Q: A phenylalanine sits next to the very end of this target, a bacterial ANTAR domain-containing protein, on a loop that trails away from the helices. How does the starting antibody Fv meet that ring and the surface around it?

The target sequence is: MRIENVGEPAAFKSQIAEMDEAQLVAQSLVQQGAVHAVGFLLKYGCTEQLATDMLASLRENARLLRAEAVRRGKPDLFDSDQTGFN

The starting design is: VH: EVQLVQSGAEVKKPGASVKVSCKASGYSSTLSAIHWVRQAPGQGLEWIGGIMPKSGQAKYRQKFQGRVTMTADTSTSTVYMELSSLRSEDTAVYYCARANKFFFGPYDTVVLMVWGQGTLVTVSS VL: DVQVTQSPSSLSASVGDRVTITCRSSQSLQEGYGPENLSWYLHKPGKAPQLLIYEADLLNSGVPDRFSGSGSGTDFTLTISSLQPEDFATYYCMQSLEYPFTFGQGTKVEIK

Co-folded model of the target and the binder:
Amino acid sequence: MRIENVGEPAAFKSQIAEMDEAQLVAQSLVQQGAVHAVGFLLKYGCTEQLATDMLASLRENARLLRAEAVRRGKPDLFDSDQTGFN
Amino acid sequence: EVQLVQSGAEVKKPGASVKVSCKASGYSSTLSAIHWVRQAPGQGLEWIGGIMPKSGQAKYRQKFQGRVTMTADTSTSTVYMELSSLRSEDTAVYYCARANKFFFGPYDTVVLMVWGQGTLVTVSS
Amino acid sequence: DVQVTQSPSSLSASVGDRVTITCRSSQSLQEGYGPENLSWYLHKPGKAPQLLIYEADLLNSGVPDRFSGSGSGTDFTLTISSLQPEDFATYYCMQSLEYPFTFGQGTKVEIK
């Protein structure tokens, strides 16, 4: 993935369309790690507009990744090892 | 693609039990949660409960607790819902649905992506 | 339990009409910064329900783009931009924030 496309939804969508399944899974893991990191900052009182904007961008990226997996007929691609009700 | 095929229609008397099957075809290894939803005549959709086929863990709506049992046979990719002590108000079409769970950070959401064709259960004297 | 209420309960429309259905939840369907726990289903008599929209506004595979979802928190909308003959059905929203999952009462879309 080209680093300059981070935070650019249209460019990110184009990139994920070209990825194989291993690349999609790796990208999903990177995005989840970033979400947890920013969420941690918010939890401990960092409520600046920047953190909110970062979460909005990460949410859009996660949605684009899910939509691509669904489009490929593989909605479980990122979640294959979930799934207790706990 | 995953398909869910349910067992055929049932006619039961009040007080009896019914066991409906839901077989996943075209997907044989790891099963996501299977949920059960019903629709009584002239009514909307009502969630009954769900089961995690691999672990056998189930969760039921409170009004069915004690009357419903969900089980799974992973060797046949089939789940079952048994409803006991049937009443006329249990007359409904019963659907199974395969859920998908999507994560964002520590949060998730569940969606019922694939549905079985439905099983009509009629309870009459 | 979280309750969801649809409006209207029924409507009559013609092919080509724009149709709007609303779903209101008794509490926010977004926990923290997580996804919206709201999905939309289409149901025709004698057929299985069919997922249309998940996470409030994402189209399921194979769903025509005349369908769209919007909203957040407690207020959600399903829109059909130009109604087609195959769209006459009952539509349900479902919350999946917490168990038990609950559906709206349904909105029946009928031919005028």

A: The structures and binding effects described here are all predicted, not measured. Binder residues carry H: for the heavy chain or L: for the light, and target residues have no prefix. Numbering runs sequentially along each chain instead of following an antibody scheme.

That phenylalanine, F85, lies among H:A33, H:M52, H:Q57, H:K59 and L:Y99. In CDR-H3, H:F104 rests against the helical residues V35, L58, R59 and A62. Salt bridges join H:R98 to D76, L:E55 to R66 and L:D57 to R63.

Q: With that design as the baseline, what do H:F103L and H:V110W do in CDR-H3?

A: Predicted affinity rises, and this variant becomes the baseline. H:L103 gives up a backbone hydrogen bond to R66 and only grazes it and Q32. H:W110 reaches Q82, where valine had no stable contact. The larger ring may supply the gain, but neither swap is tested alone.

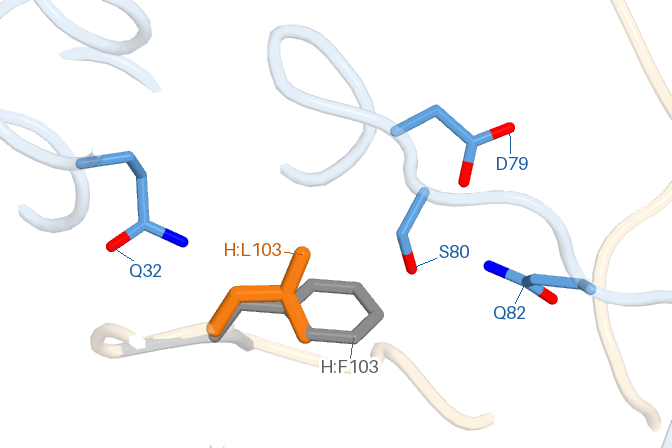
H:F103L with Q32, D79, S80 and Q82, showing the old side chain in gray, the new one in orange and target residues in blue. Only one of the repeated predictions is pictured each time, with dashes for its possible hydrogen bonds; only those that persist from model to model count as bonds in the text.

Q: What about H:L103I with L:Y33E in CDR-L1?

A: The variant scores level with the baseline, so neither swap is kept. H:I103 recovers the backbone bond to R66. L:E33 stays against L55 but exchanges tyrosine's contacts with V35 and G39 for a salt bridge and backbone hydrogen bond to R59. The polar gains may simply offset the lost packing.

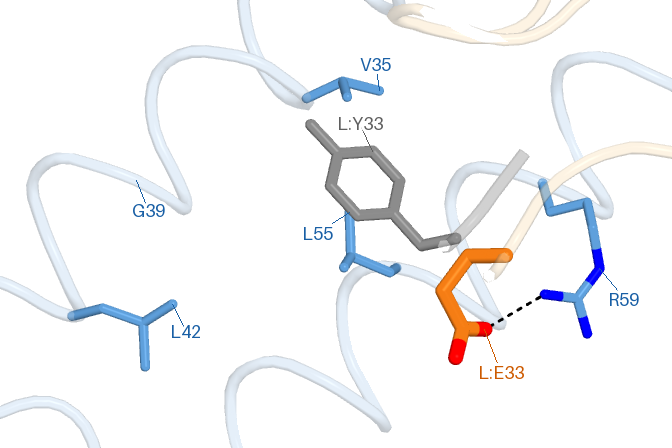
L:Y33E with V35, G39, L42, L55 and R59.

Q: And H:T30K in CDR-H1 with L:Y99I in CDR-L3?

A: Predicted affinity is essentially unchanged, and the baseline stays. Neither threonine nor lysine at H:30 holds a target contact here. L:I99 lies against F85 as tyrosine does, suggesting that another bulky hydrophobic side chain can serve there.

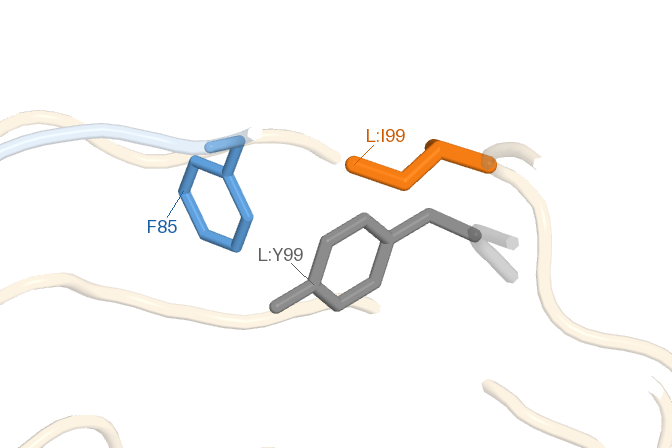
L:Y99I with F85.

Q: How do H:Q57E in CDR-H2 and H:F102Q in CDR-H3 fare?

A: They score above the baseline, and both carry forward. H:E57 remains against F85 but loses glutamine's hydrogen bond to its backbone. H:Q102 keeps the packing against R66 and adds a hydrogen bond to it, which a phenylalanine side chain cannot offer. H:R98 and H:N100 also gain polar links to D79, so the benefit may be spread out.

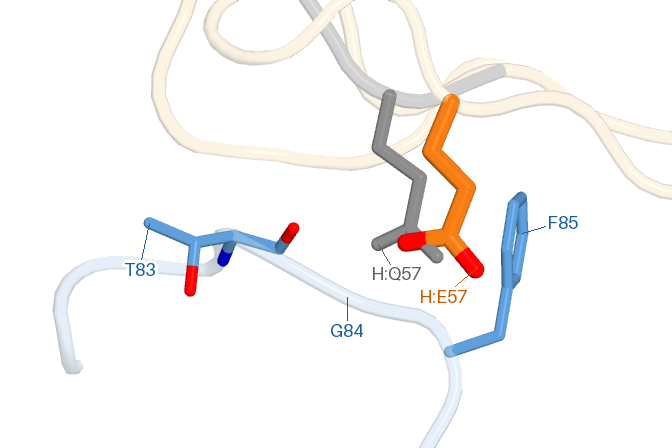
H:Q57E with T83, G84 and F85.

Q: What happens with H:S29F in CDR-H1 and H:Q102W?

A: The predicted effect is negative, and both are dropped. H:F29 loses serine's faint contact with D76. H:W102 lies against R66 and F78 and hydrogen-bonds to D79 and the P75 backbone, but no longer bonds to R66. The salt bridge from H:K54 to D81 also goes. The new contacts apparently fail to repay these losses.

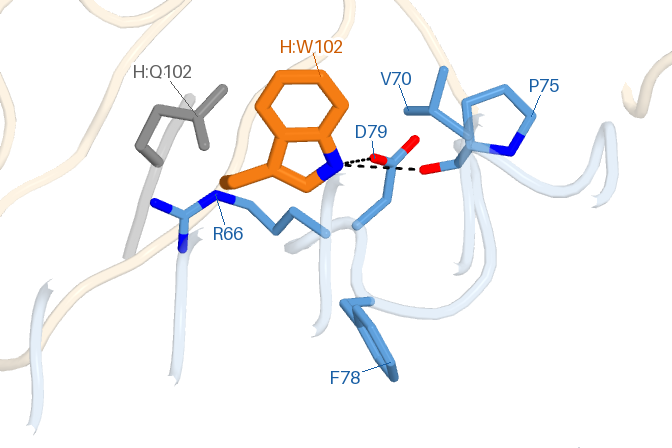
H:Q102W with R66, V70, P75, F78 and D79.

Q: What of the framework swap L:Y54S with L:D57W in CDR-L2?

A: Predicted affinity falls sharply, so the baseline holds. Tryptophan replaces aspartate's salt bridge to R59 with packing against R63, and serine loses tyrosine's light touch on R63 and R66. H:Q102 also lets go of R66. Removing an acid beside this arginine-rich helix is a plausible cost, though either swap could contribute.

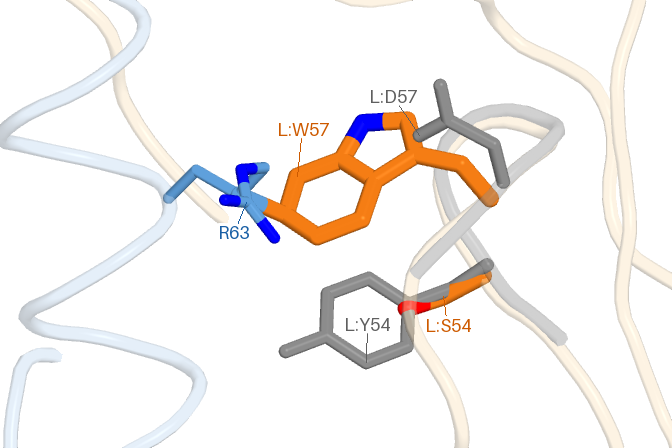
L:D57W and L:Y54S with R63, the old binder overlaid on the new pose.

Q: And H:S28N in CDR-H1 with H:W110Q?

A: This variant scores far below the baseline and is set aside. Beforehand, H:S28 brushes D76 and H:W110 presses against Q82. The variant has no reliably modelled pose, so its contacts cannot explain the drop.

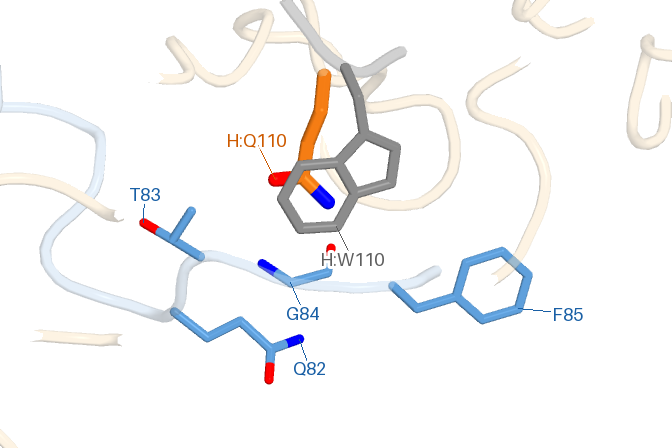
H:W110Q with Q82, T83, G84 and F85.

Q: What do H:S32K in CDR-H1 and H:A58L in CDR-H2 do?

A: Their predicted effect is positive, and both join the baseline. Serine only skims D79 and Q82, whereas H:K32 lies along D76, D79 and Q82 and forms salt bridges with the aspartates. H:R98 loses its own bridge to D79, and H:L58 stays as marginal to F85 as alanine. A long, positive side chain reaching an acidic loop is the likelier cause, although it is not isolated.

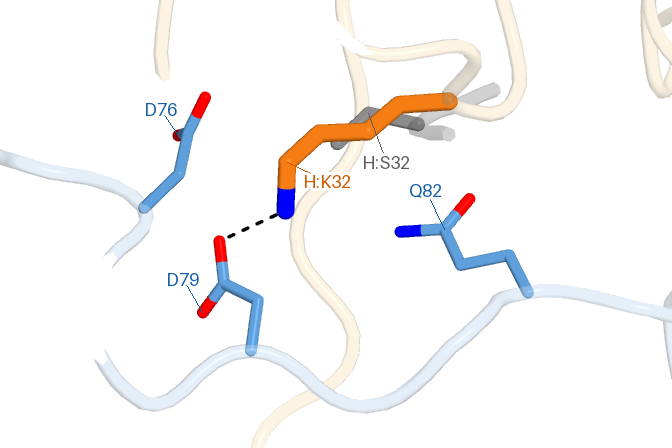
H:S32K with D76, D79 and Q82.

Q: How does H:Q102W do alongside L:Y99F?

A: Predicted affinity falls, and neither is kept. H:W102 trades the hydrogen bond to R66 for one to the P75 backbone, plus packing against R66, V70, P75 and F78. L:F99 still meets F85. The pose shifts, and H:K32 leaves D79 and Q82 while gaining D81. Both variants containing H:W102 lose ground, hinting that its bulk disturbs its neighbours.

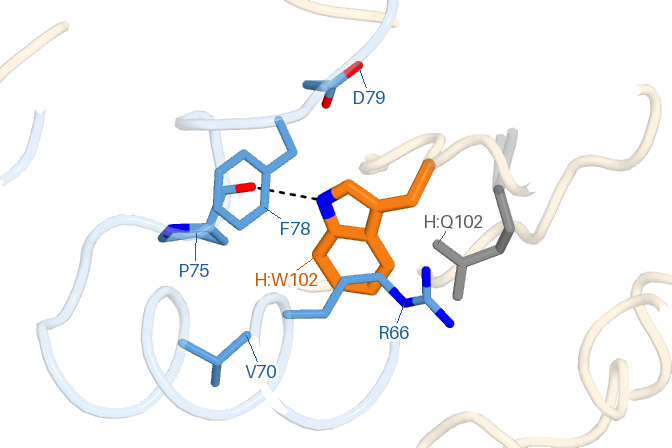
H:Q102W with R66, V70, P75, F78 and D79.

Q: What about H:P106I alone, in CDR-H3?

A: It scores below the baseline, so proline stays. Proline sits against H36, which isoleucine hardly reaches. The compact ring probably fits that surface better, and it may also steady the loop by restricting the backbone.

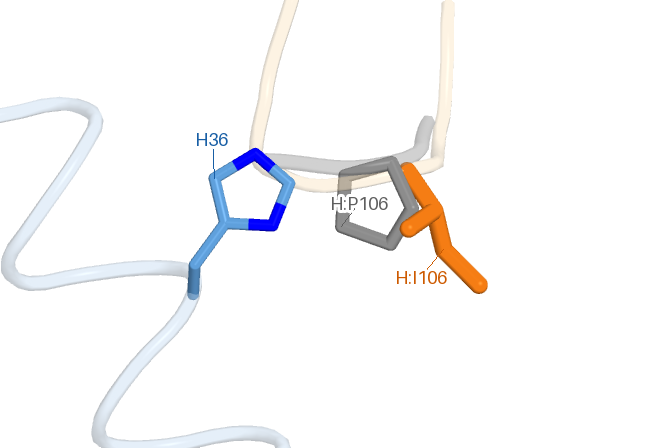
H:P106I with H36.

Q: And H:Y27P in CDR-H1 with L:Y54A?

A: The predicted effect is strongly negative, leaving the baseline in place. The direct losses are faint contacts, from H:Y27 to G73 and from L:Y54 to R63 and R66. H:Q102 also loses its bond to R66. These changes hardly explain so large a drop; the tyrosines may help support the binder's own loops.

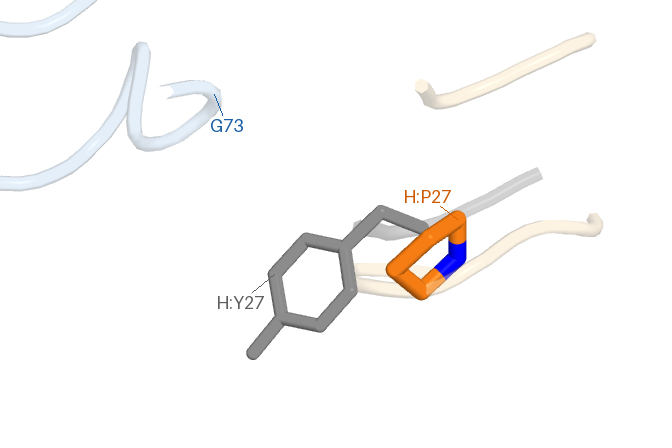
H:Y27P with G73.

Q: What does L:Y99P do by itself?

A: Predicted affinity falls, and tyrosine is retained. Proline leaves F85 and merely brushes N86, while the links from H:K32 to D79 and H:Q102 to R66 disappear. Since isoleucine appears tolerated, the trouble may be proline's short reach or rigid backbone more than the missing aromatic ring.

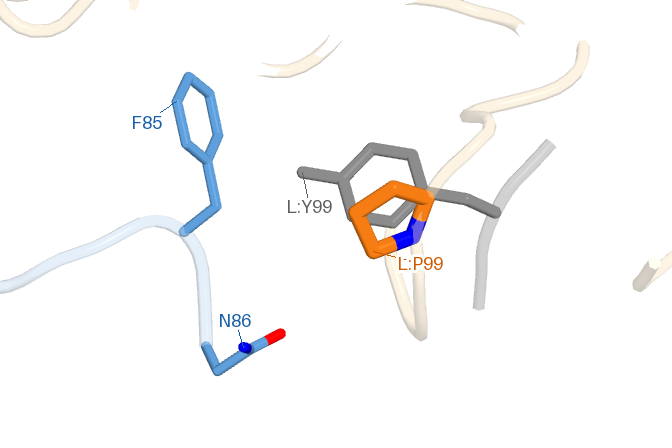
L:Y99P with F85 and N86.

Q: And H:G50Y in CDR-H2?

A: That swap scores far below the baseline and is discarded. Glycine lies just within reach of F85, yet the much larger tyrosine makes no lasting target contact. H:A33 loses its backbone bond to Q82, and H:M52 parts from G84. Probably there is no room for the ring, and it unsettles the seating of the target's tail.

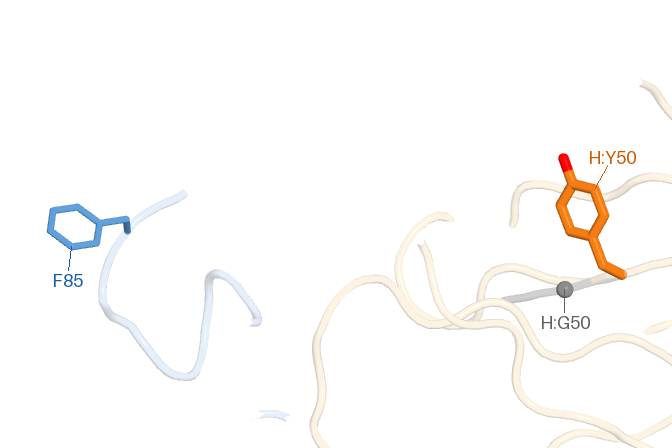
H:G50Y with F85.

Q: What comes of H:K32G with H:F104Y?

A: Predicted affinity falls steeply, so both are rejected. Glycine removes the salt bridges to D76 and D79. H:Y104 keeps V35 and R59 but loses L55 and L58, and its neighbours lose their backbone bonds to Q32. A hydroxyl may suit this hydrophobic patch poorly, but its cost cannot be separated from that of the missing lysine.

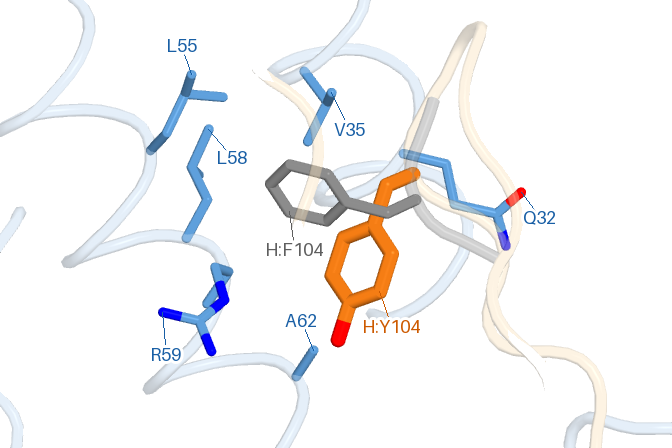
H:F104Y with Q32, V35, L55, L58, R59 and A62.

Q: How about H:D108S in CDR-H3?

A: It scores above the baseline and takes its place. Neither aspartate nor serine holds a target contact, so nothing direct explains the gain. Elsewhere, H:T30 meets D76, H:H35 meets F85, and L:Y99 hydrogen-bonds to the F85 backbone. Removing the charge may let the loops settle differently around the acidic tail.

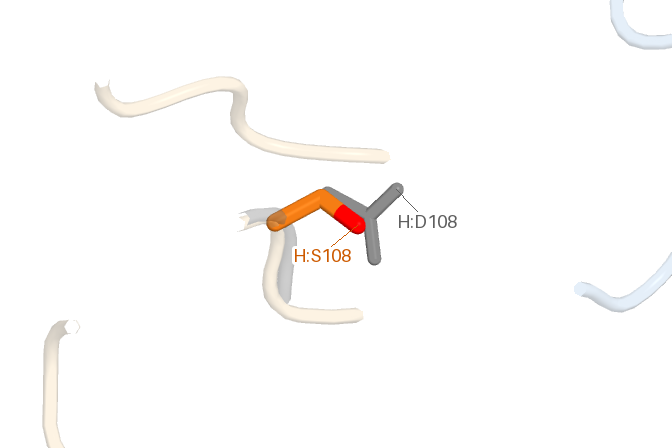
H:D108S, with no target residue near enough to draw.

Q: What do H:L31R in CDR-H1 and H:M52K in CDR-H2 do?

A: Their predicted effect is large and negative, and the baseline stands. H:R31 loses leucine's packing against D81 and its backbone bonds to D81 and Q82. H:K52 still spans Q82 through F85 and adds a bond to the Q82 backbone. H:T30 comes away from D76, D79 and S80, suggesting that CDR-H1 is displaced despite the seemingly complementary charges.

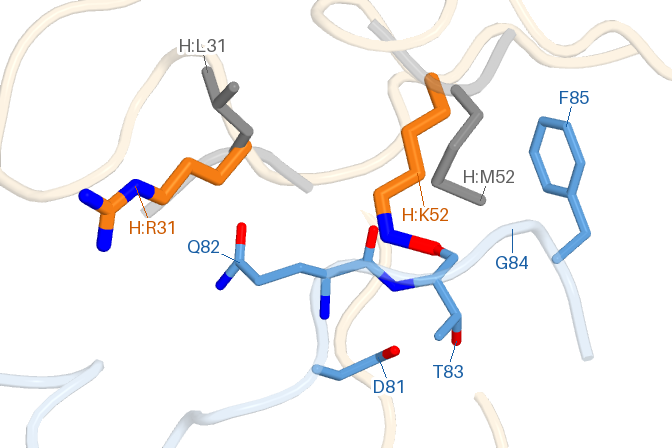
H:M52K and H:L31R with D81, Q82, T83, G84 and F85.

Q: And H:K59V in CDR-H2 with H:F104I?

A: The pair scores far below the baseline and is not adopted. H:V59 touches F85 as lysine does. H:I104, however, only grazes Q32 and V35, where phenylalanine nestles among V35, L55, L58 and R59. Losing the ring's reach and flat face is the likelier cost, though H:T30 also loses contacts.

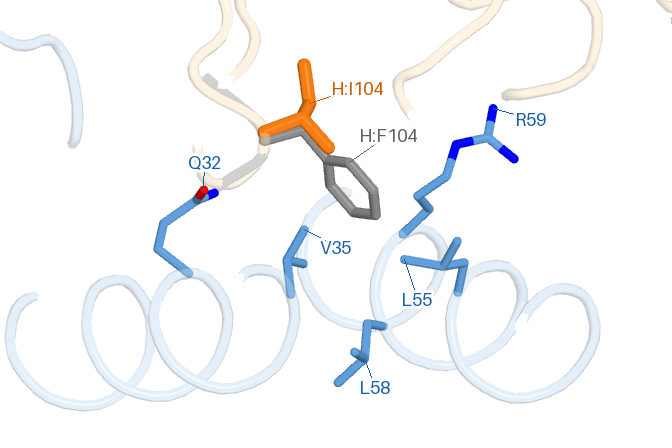
H:F104I with Q32, V35, L55, L58 and R59.

Q: What about H:A99N in CDR-H3 with L:D57W?

A: Predicted affinity falls a long way, and neither carries forward. H:N99 preserves the backbone bond to Q82. L:W57 lies against A56 and R59 but forfeits the salt bridge. Although L:E36 picks up a bridge to R59, H:T30 loses its hold on the tail. Both variants containing L:W57 drop sharply, which points toward keeping aspartate without proving it.

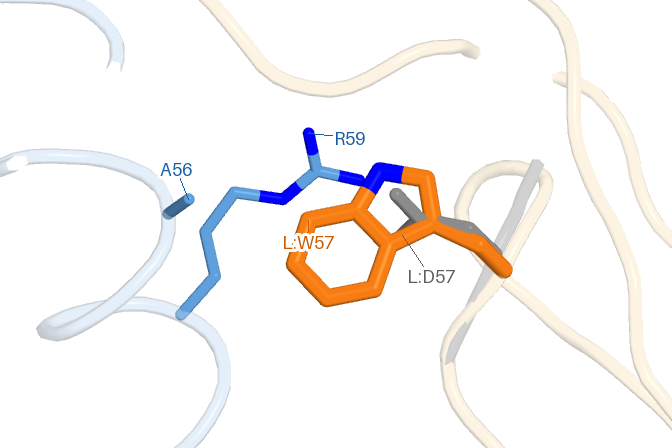
L:D57W with A56 and R59.

Q: Which design comes out best overall?

A: The baseline carrying H:S32K, H:Q57E, H:A58L, H:F102Q, H:F103L, H:D108S and H:V110W, with the light chain unchanged. It scores far above the start, and its interface is predicted with confidence.

Its sequence is: VH: EVQLVQSGAEVKKPGASVKVSCKASGYSSTLKAIHWVRQAPGQGLEWIGGIMPKSGELKYRQKFQGRVTMTADTSTSTVYMELSSLRSEDTAVYYCARANKQLFGPYSTWVLMVWGQGTLVTVSS VL: DVQVTQSPSSLSASVGDRVTITCRSSQSLQEGYGPENLSWYLHKPGKAPQLLIYEADLLNSGVPDRFSGSGSGTDFTLTISSLQPEDFATYYCMQSLEYPFTFGQGTKVEIK

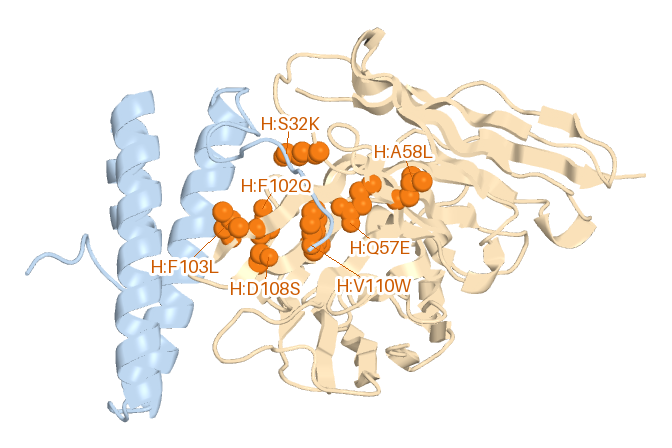
The whole final complex, with the target in pale blue, the binder in pale orange and side chains that differ from the start as orange spheres.

Q: So what does this target want from a binder?

A: Along the tail, the predictions favor well-placed positive charge: H:K32 and H:R98 by D76, H:K32 also by D79, and H:K54 by D81. Backbone bonds from H:L31, H:A33 and H:A99 hold Q82. Around F85 they favor substantial side chains such as H:M52, H:W110 and L:Y99, with glycine at H:50.

On the helices, they favor phenylalanine at H:104 for the V35, L55 and L58 patch, and proline at H:106 against H36. The arginines take polar partners, with H:Q102 at R66 and the acids L:E55 and L:D57 at R59. Away from direct contact, serine is preferred to aspartate at H:108.

The clearest things to avoid, each isolated in the predictions, are tyrosine at H:50, isoleucine at H:106 and proline at L:99. Paired swaps also argue, less directly, against tryptophan at H:102 or L:57, shrinking L:Y54, replacing H:F104, and adding positive charge at H:31 and H:52 together.